A lone tyrosine stands among the serines and aliphatic side chains of a patch of beta sheet, bordered by largely polar loops. This is our site on holo-[acyl-carrier-protein] synthase from Mycoplasmatota.

The target reads: MDSIGVDIVEFSRIKEMMNDKFIKRILSVKELELFNSFKSEKRKVEYLAGRFAAKEAYTKVYKKFNEKLNFTDVEVLKDEFGAPYIISKYHPEDEILVSISHSENYAVAMCIKK

We start from a helical minibinder of 73 residues: MSEVEREMAELVAKIEPLIVELKKVPGGDEHAEALEEVIRRSAGMKDKDLKVILQNLKDFRKMSLELLEAKSQ

Computed backbone of the complex, before any changes:
Amino acid sequence: MDSIGVDIVEFSRIKEMMNDKFIKRILSVKELELFNSFKSEKRKVEYLAGRFAAKEAYTKVYKKFNEKLNFTDVEVLKDEFGAPYIISKYHPEDEILVSISHSENYAVAMCIKK
Amino acid sequence: MSEVEREMAELVAKIEPLIVELKKVPGGDEHAEALEEVIRRSAGMKDKDLKVILQNLKDFRKMSLELLEAKSQ
Repeated sequence: MDSIGVDIVEFSRIKEMMNDKFIKRILSVKELELFNSFKSEKRKVEYLAGRFAAKEAYTKVYKKFNEKLNFTDVEVLKDEFGAPYIISKYHPEDEILVSISHSENYAVAMCIKK
Repeated sequence: MSEVEREMAELVAKIEPLIVELKKVPGGDEHAEALEEVIRRSAGMKDKDLKVILQNLKDFRKMSLELLEAKSQ
């Protein structure tokens, strides 16, 4: 059965929650390496907000299973063309499509299980 | 009403009957709820933020139409 999850995250919310403990709870080691490479706080906030929104959207795809997911086990990476994709420890047979967009104040993410 | 606000209203009007049809198919309730949530969260957003939401909703509508075609069999 196909499912969709959507999440919208305000950058101001991310700025309020952002500390080392929060970041390490959301980002995998690979994602954290890229996060730390950004020169500006604005880019760090946008990146973290986008990943948080994508992982929240991912959990909504599976909300009827009532699972507790560690966000570090759901990686949002980019392919050679810059398009996001998910590698997840959970439900490895499922194919998940993901999109992430940023506005001035929000990150928007959607996940679709094919 | 700004141009982007007008475009959003027109798109929402196209999405509303799609939501009705999604609720009639197996698994479509979850898709309908997602579209409704995005529309609801977009209320009161300023034009710069609405432009991003507008594009996402266009993509969501396209995917939902494809889902309905697949589920109507």

Every verdict on binding, like every structure, is computed rather than measured.

Our first variant changes glutamate 30 to tryptophan in the binder's helix 2 and aspartate 49 to leucine in helix 3. Here's the takeaway: predicted binding deteriorates. Neither this variant nor the starting design can be placed reliably on the target, so contacts offer no explanation.

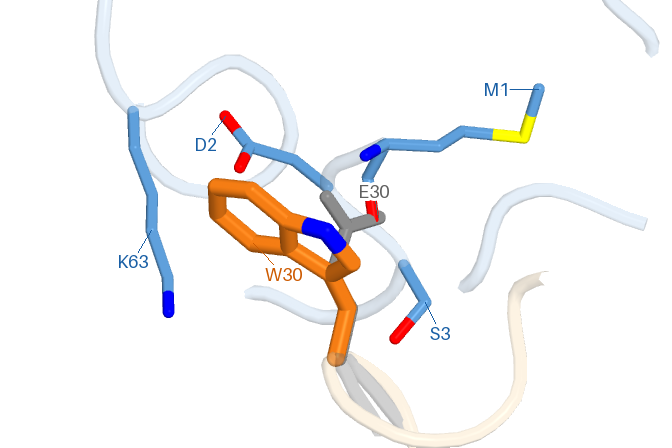
Glutamate 30 to tryptophan, with the old binder overlaid on the new pose: old side chain gray, new one orange, and target Met1, Asp2, Ser3 and Lys63 blue. Only one of the repeated predictions is pictured each time, with dashes for its possible hydrogen bonds; the text follows the consensus of the predictions, so the two can differ.

Changing alanine 34 to serine, in helix 2, may make the binder less potent than the start, the prediction says. Its placement is still uncertain, and the starting design remains the current lead.

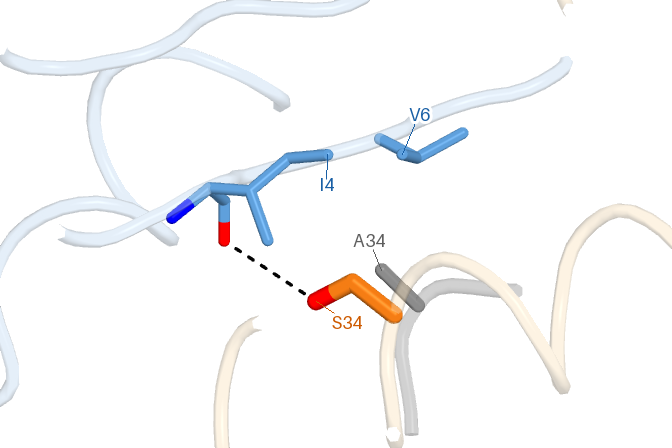
Alanine 34 to serine, beside target Ile4 and Val6.

Methionine 63 to tyrosine, in helix 3, is expected to improve binding greatly. The binder now takes a definite position, with Tyr63 hydrogen bonding to target Asp2 and resting against target Ile112. A broad ring with a polar tip plausibly suits this border between strand and loop. This becomes the current lead.

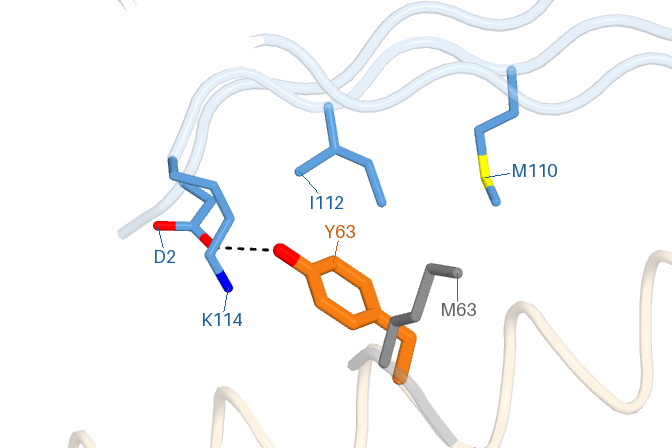
Methionine 63 to tyrosine, with target Asp2, Met110, Ile112 and Lys114.

Here's the takeaway for glycine 28 to glutamine with valine 52 to glutamate: predicted binding deteriorates sharply. In the current lead, Gly28 grazes target Met1 and Val52 lies against target His102 and Ser103. The variant has no dependable placement. Burying a charge at 52 could be responsible, but neither mutation is tested alone.

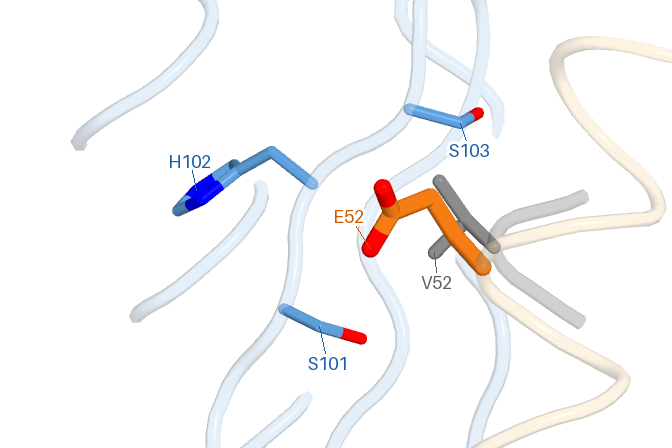
Valine 52 to glutamate, near target Ser101, His102 and Ser103.

Together, histidine 31 to phenylalanine, asparagine 56 to alanine and tyrosine 63 to methionine are predicted to leave the binder far less potent. Each removes a hydrogen bond to the target: His31 to the Asp2 backbone, Asn56 to Ser101, and Tyr63 to Asp2. Undoing the helpful tyrosine likely contributes, and a new salt bridge from binder Glu33 to target Lys63 does not make up the loss.

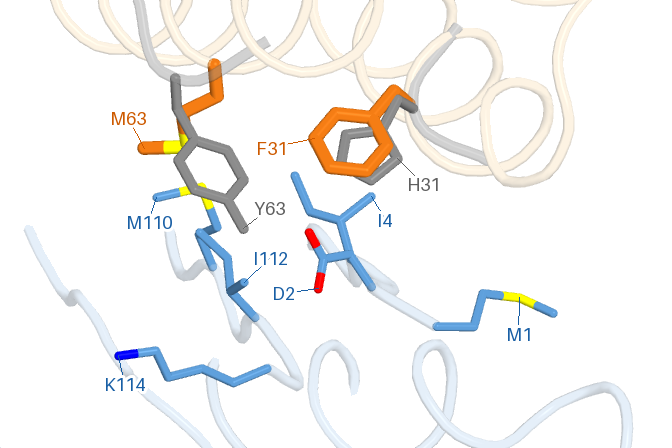
Histidine 31 to phenylalanine and tyrosine 63 to methionine, around target Asp2, Ile4, Met110 and Ile112.

Arginine 41 to aspartate, in helix 2, probably impairs binding, by the computed result. The long arginine lies along target Ile8 and hydrogen bonds to its backbone, while aspartate hardly reaches it. Binder Glu37 also ends up near the like charge of target Asp7, although it pairs with target Lys60. We keep the arginine.

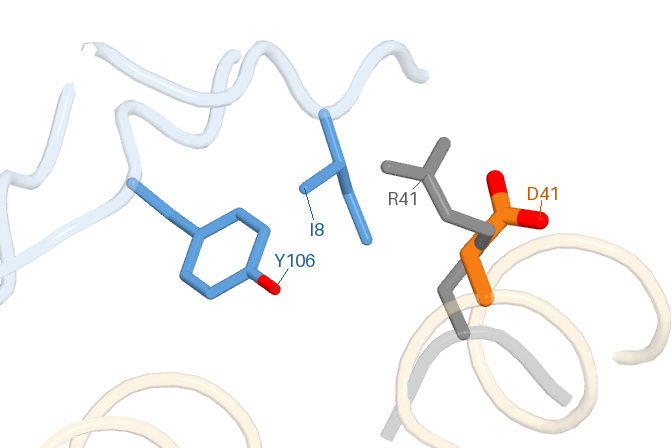
Arginine 41 to aspartate, with target Ile8 and Tyr106.

For histidine 31 to tyrosine with aspartate 59 to methionine, the takeaway is that predicted binding improves. Tyr31 stays against target Ile4 but gives up the histidine's contacts with target Met1 and Asp2. In helix 3, where Asp59 has no steady partner, Met59 reaches target Ser99 and Met110, and binder Tyr63 now meets Met110 too, while losing its hydrogen bond. More nonpolar cover for the sheet may explain the gain. Both mutations go forward.

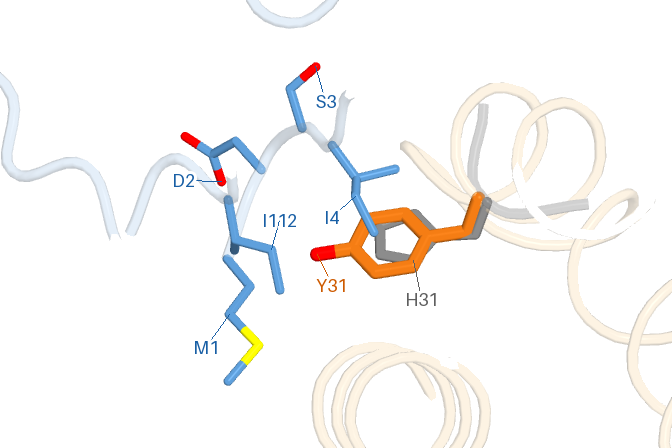
Histidine 31 to tyrosine, among target Met1, Asp2, Ser3, Ile4 and Ile112.

Alanine 34 to leucine may render the binder much less potent than the current lead, as modelled. The alanine's methyl sits against target Ile4 and Val6, and with leucine no reliable complex emerges. Since serine also fares worse, this spot seems to need something both small and nonpolar.

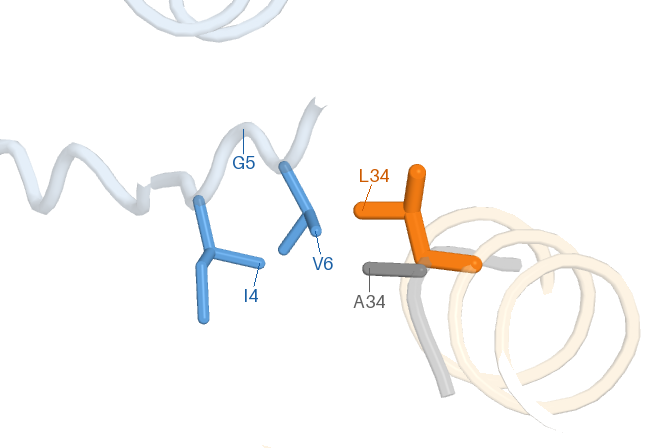
Alanine 34 to leucine, facing target Ile4, Gly5 and Val6.

Combining valine 52 to tyrosine, methionine 59 to serine and lysine 71 to histidine is expected to impair binding severely. Tyr52 still meets target His102 and Ser103, Ser59 loses the methionine's hold on target Ser99 and Met110, and position 71 has no lasting contact either way. Lost packing at 59 or extra bulk at 52 could be the cause.

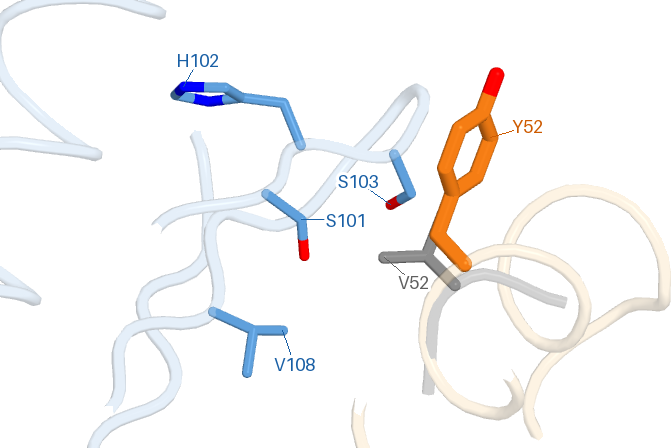
Valine 52 to tyrosine, with target Ser101, His102, Ser103 and Val108.

Now take glutamate 30 to serine, isoleucine 53 to methionine and leucine 67 to histidine. The takeaway: modelled binding improves. All three old side chains only brush the target. Small Ser30 settles against target Ser3 and Ile4, hydrogen bonding to the Ile4 backbone. Flexible Met53 reaches target Ile8, Val108 and that lone tyrosine, Tyr106, while His67 hydrogen bonds to target Asp2. We cannot divide the credit, and all three join the current lead.

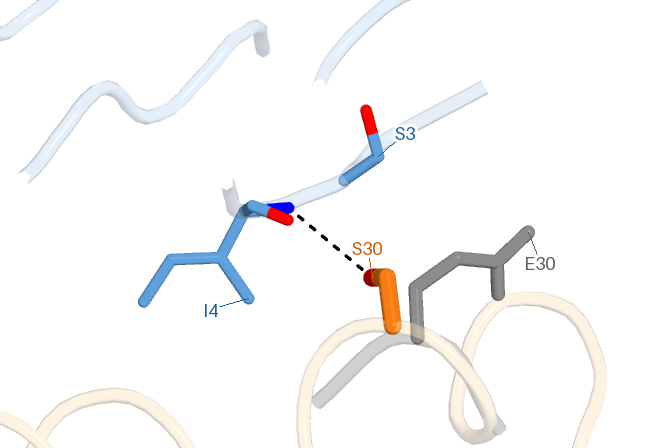
Glutamate 30 to serine, beside target Ser3 and Ile4.

Aspartate 49 to histidine with valine 52 to serine is predicted to make the binder far less potent. In the current lead, Asp49 hydrogen bonds to target Ser103 and Asn105 and to the backbone of Glu104 and Asn105, with binder Val52 packed alongside. With both replaced, the binder's position becomes uncertain, perhaps because it loses its grip on that loop.

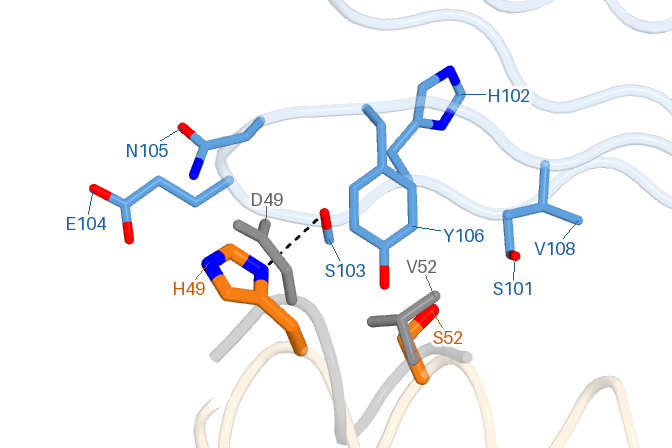
Aspartate 49 to histidine and valine 52 to serine, along target Ser101 through Tyr106.

Glutamate 33 to aspartate, in helix 2, probably makes no real difference to predicted binding. The shorter acid loses the salt bridge to target Lys63, while binder Lys48 gains packing against target Glu104. That bridge appears dispensable, and the current lead stays.

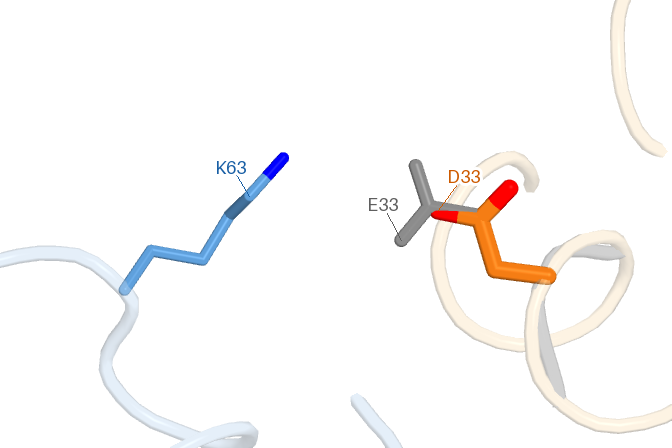
Glutamate 33 to aspartate, with target Lys63.

Here's the takeaway for proline 26 to valine, glutamate 33 to asparagine and lysine 48 to glutamate: computed binding deteriorates. Loop position 26 only skims the target either way, but the salt bridges from Glu33 to target Lys63 and from Lys48 to target Glu104 disappear. Given the previous variant, I suspect the charge reversal at 48, though losing the proline may also matter.

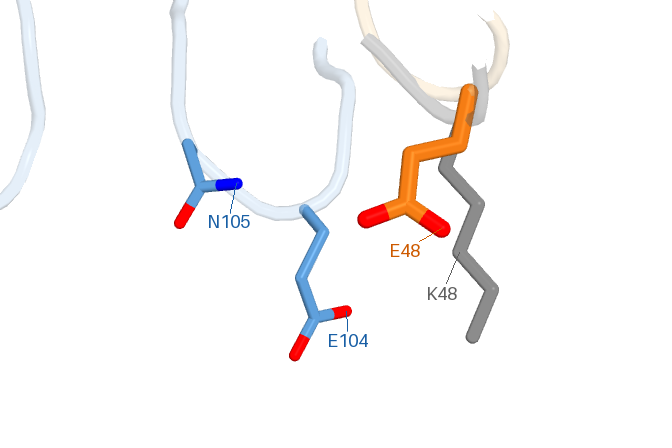
Lysine 48 to glutamate, near target Glu104 and Asn105.

Asparagine 56 to isoleucine, in helix 3, may leave the binder less potent, according to the prediction. Isoleucine still touches target Val108 but cannot hydrogen bond to target Ser101, and binder Tyr31 lets go of target Asp2. Nonpolar contact alone seems a poor substitute for the amide.

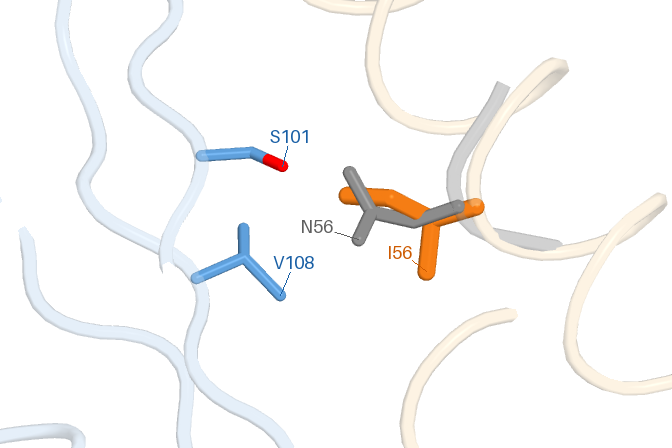
Asparagine 56 to isoleucine, with target Ser101 and Val108.

Aspartate 49 to phenylalanine is expected to impair binding drastically. This time position 49 changes alone, and that is enough to lose a dependable complex. A compact carboxylate can accept hydrogen bonds from the target loop spanning Ser103 to Asn105, which a bulky hydrocarbon ring presumably leaves unsatisfied.

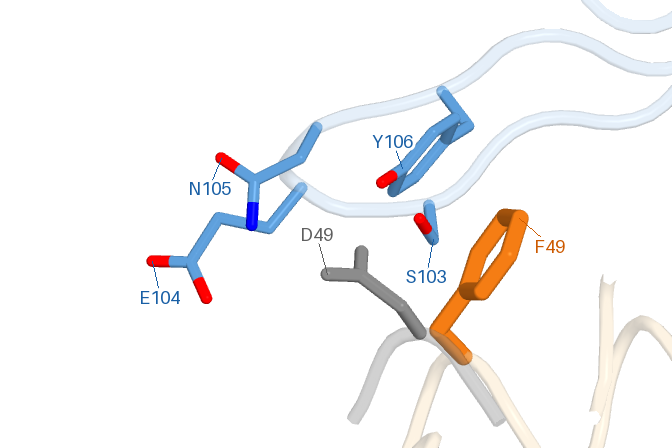
Aspartate 49 to phenylalanine, by target Ser103, Glu104, Asn105 and Tyr106.

For leucine 68 to tyrosine, the takeaway is that predicted binding holds steady. Neither side chain at this helix 3 position engages the target consistently, and we keep the leucine.

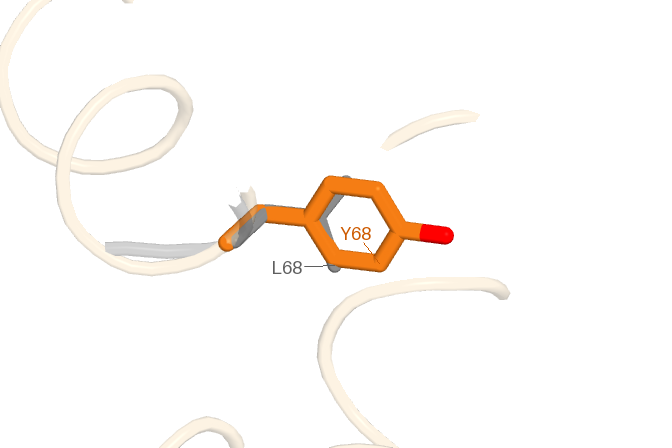
Leucine 68 to tyrosine, with no target residue near enough to draw.

Valine 38 to leucine with phenylalanine 60 to leucine may leave the binder about as potent as the current lead, as modelled. Leu38 makes fuller contact with target Val6 and Ile8, while Leu60 keeps target Met110 and trades Val6 for Ile4. Gains and losses may cancel, and neither mutation is kept.

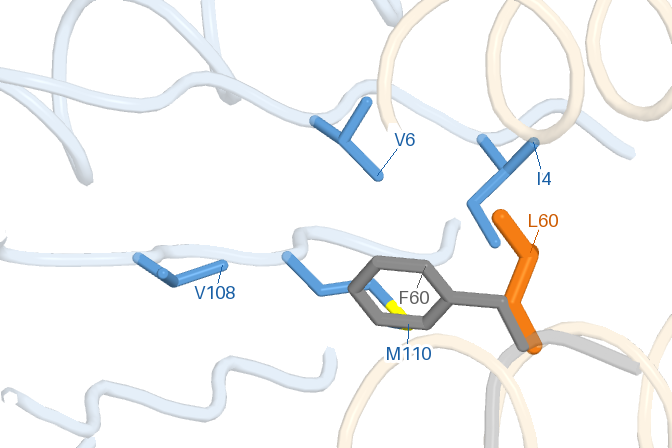
Phenylalanine 60 to leucine, among target Ile4, Val6, Val108 and Met110.

Tyrosine 31 to histidine probably makes little difference to computed binding. Both rings rest on target Ile4 and hydrogen bond to target Asp2, histidine by way of that residue's backbone. This hints that Met59 drives the earlier joint gain, although the surrounding design has since changed. Tyr31 stays.

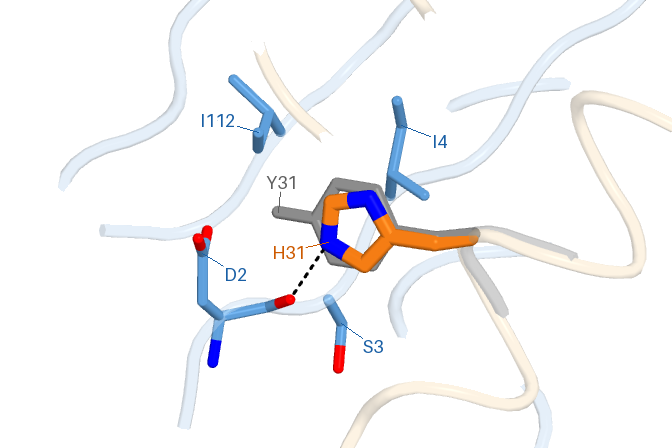
Tyrosine 31 to histidine, with target Asp2, Ser3, Ile4 and Ile112.

The best design overall therefore carries Ser30, Tyr31, Met53, Met59, Tyr63 and His67. It forms a well-defined modelled interface and is predicted to bind far better than the start.

Its sequence is: MSEVEREMAELVAKIEPLIVELKKVPGGDSYAEALEEVIRRSAGMKDKDLKVMLQNLKMFRKYSLEHLEAKSQ

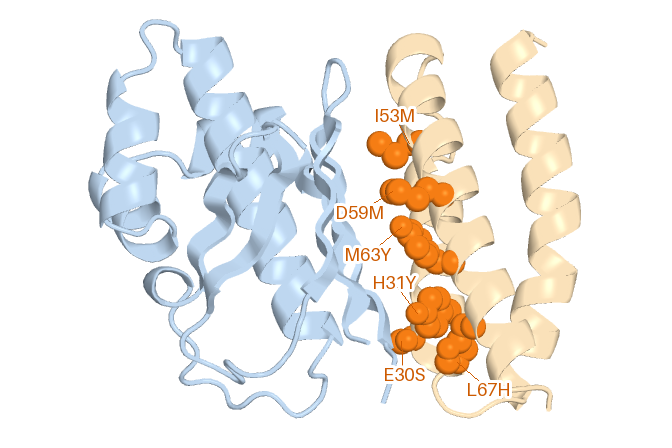
The final complex, with the target pale blue, the binder pale orange, and side chains that differ from the start as orange spheres.

So what does this target want? The predictions favor two helices laid across its sheet. On the binder's helix 3, the clearest preferences are aspartate at 49 for the target's polar loop, asparagine at 56 for target Ser101, and tyrosine at 63, which ends up against target Leu97, Met110 and Ile112. On helix 2, they favor a small, nonpolar alanine at 34 and a long arginine at 41 to reach the backbone of target Ile8.

With less certainty, because these mutations come in groups, they favor valine at binder position 52, methionines at 53 and 59, serine at 30, histidine at 67, and lysine at 48 opposite target Glu104. Position 31 accepts tyrosine or histidine, and 33, 38, 60 and 68 show some latitude. The predictions argue against bulk or polarity at 34, an acid at 41 and probably at 48, and trading the hydrogen bonding side chains at 49 and 56 for greasy ones.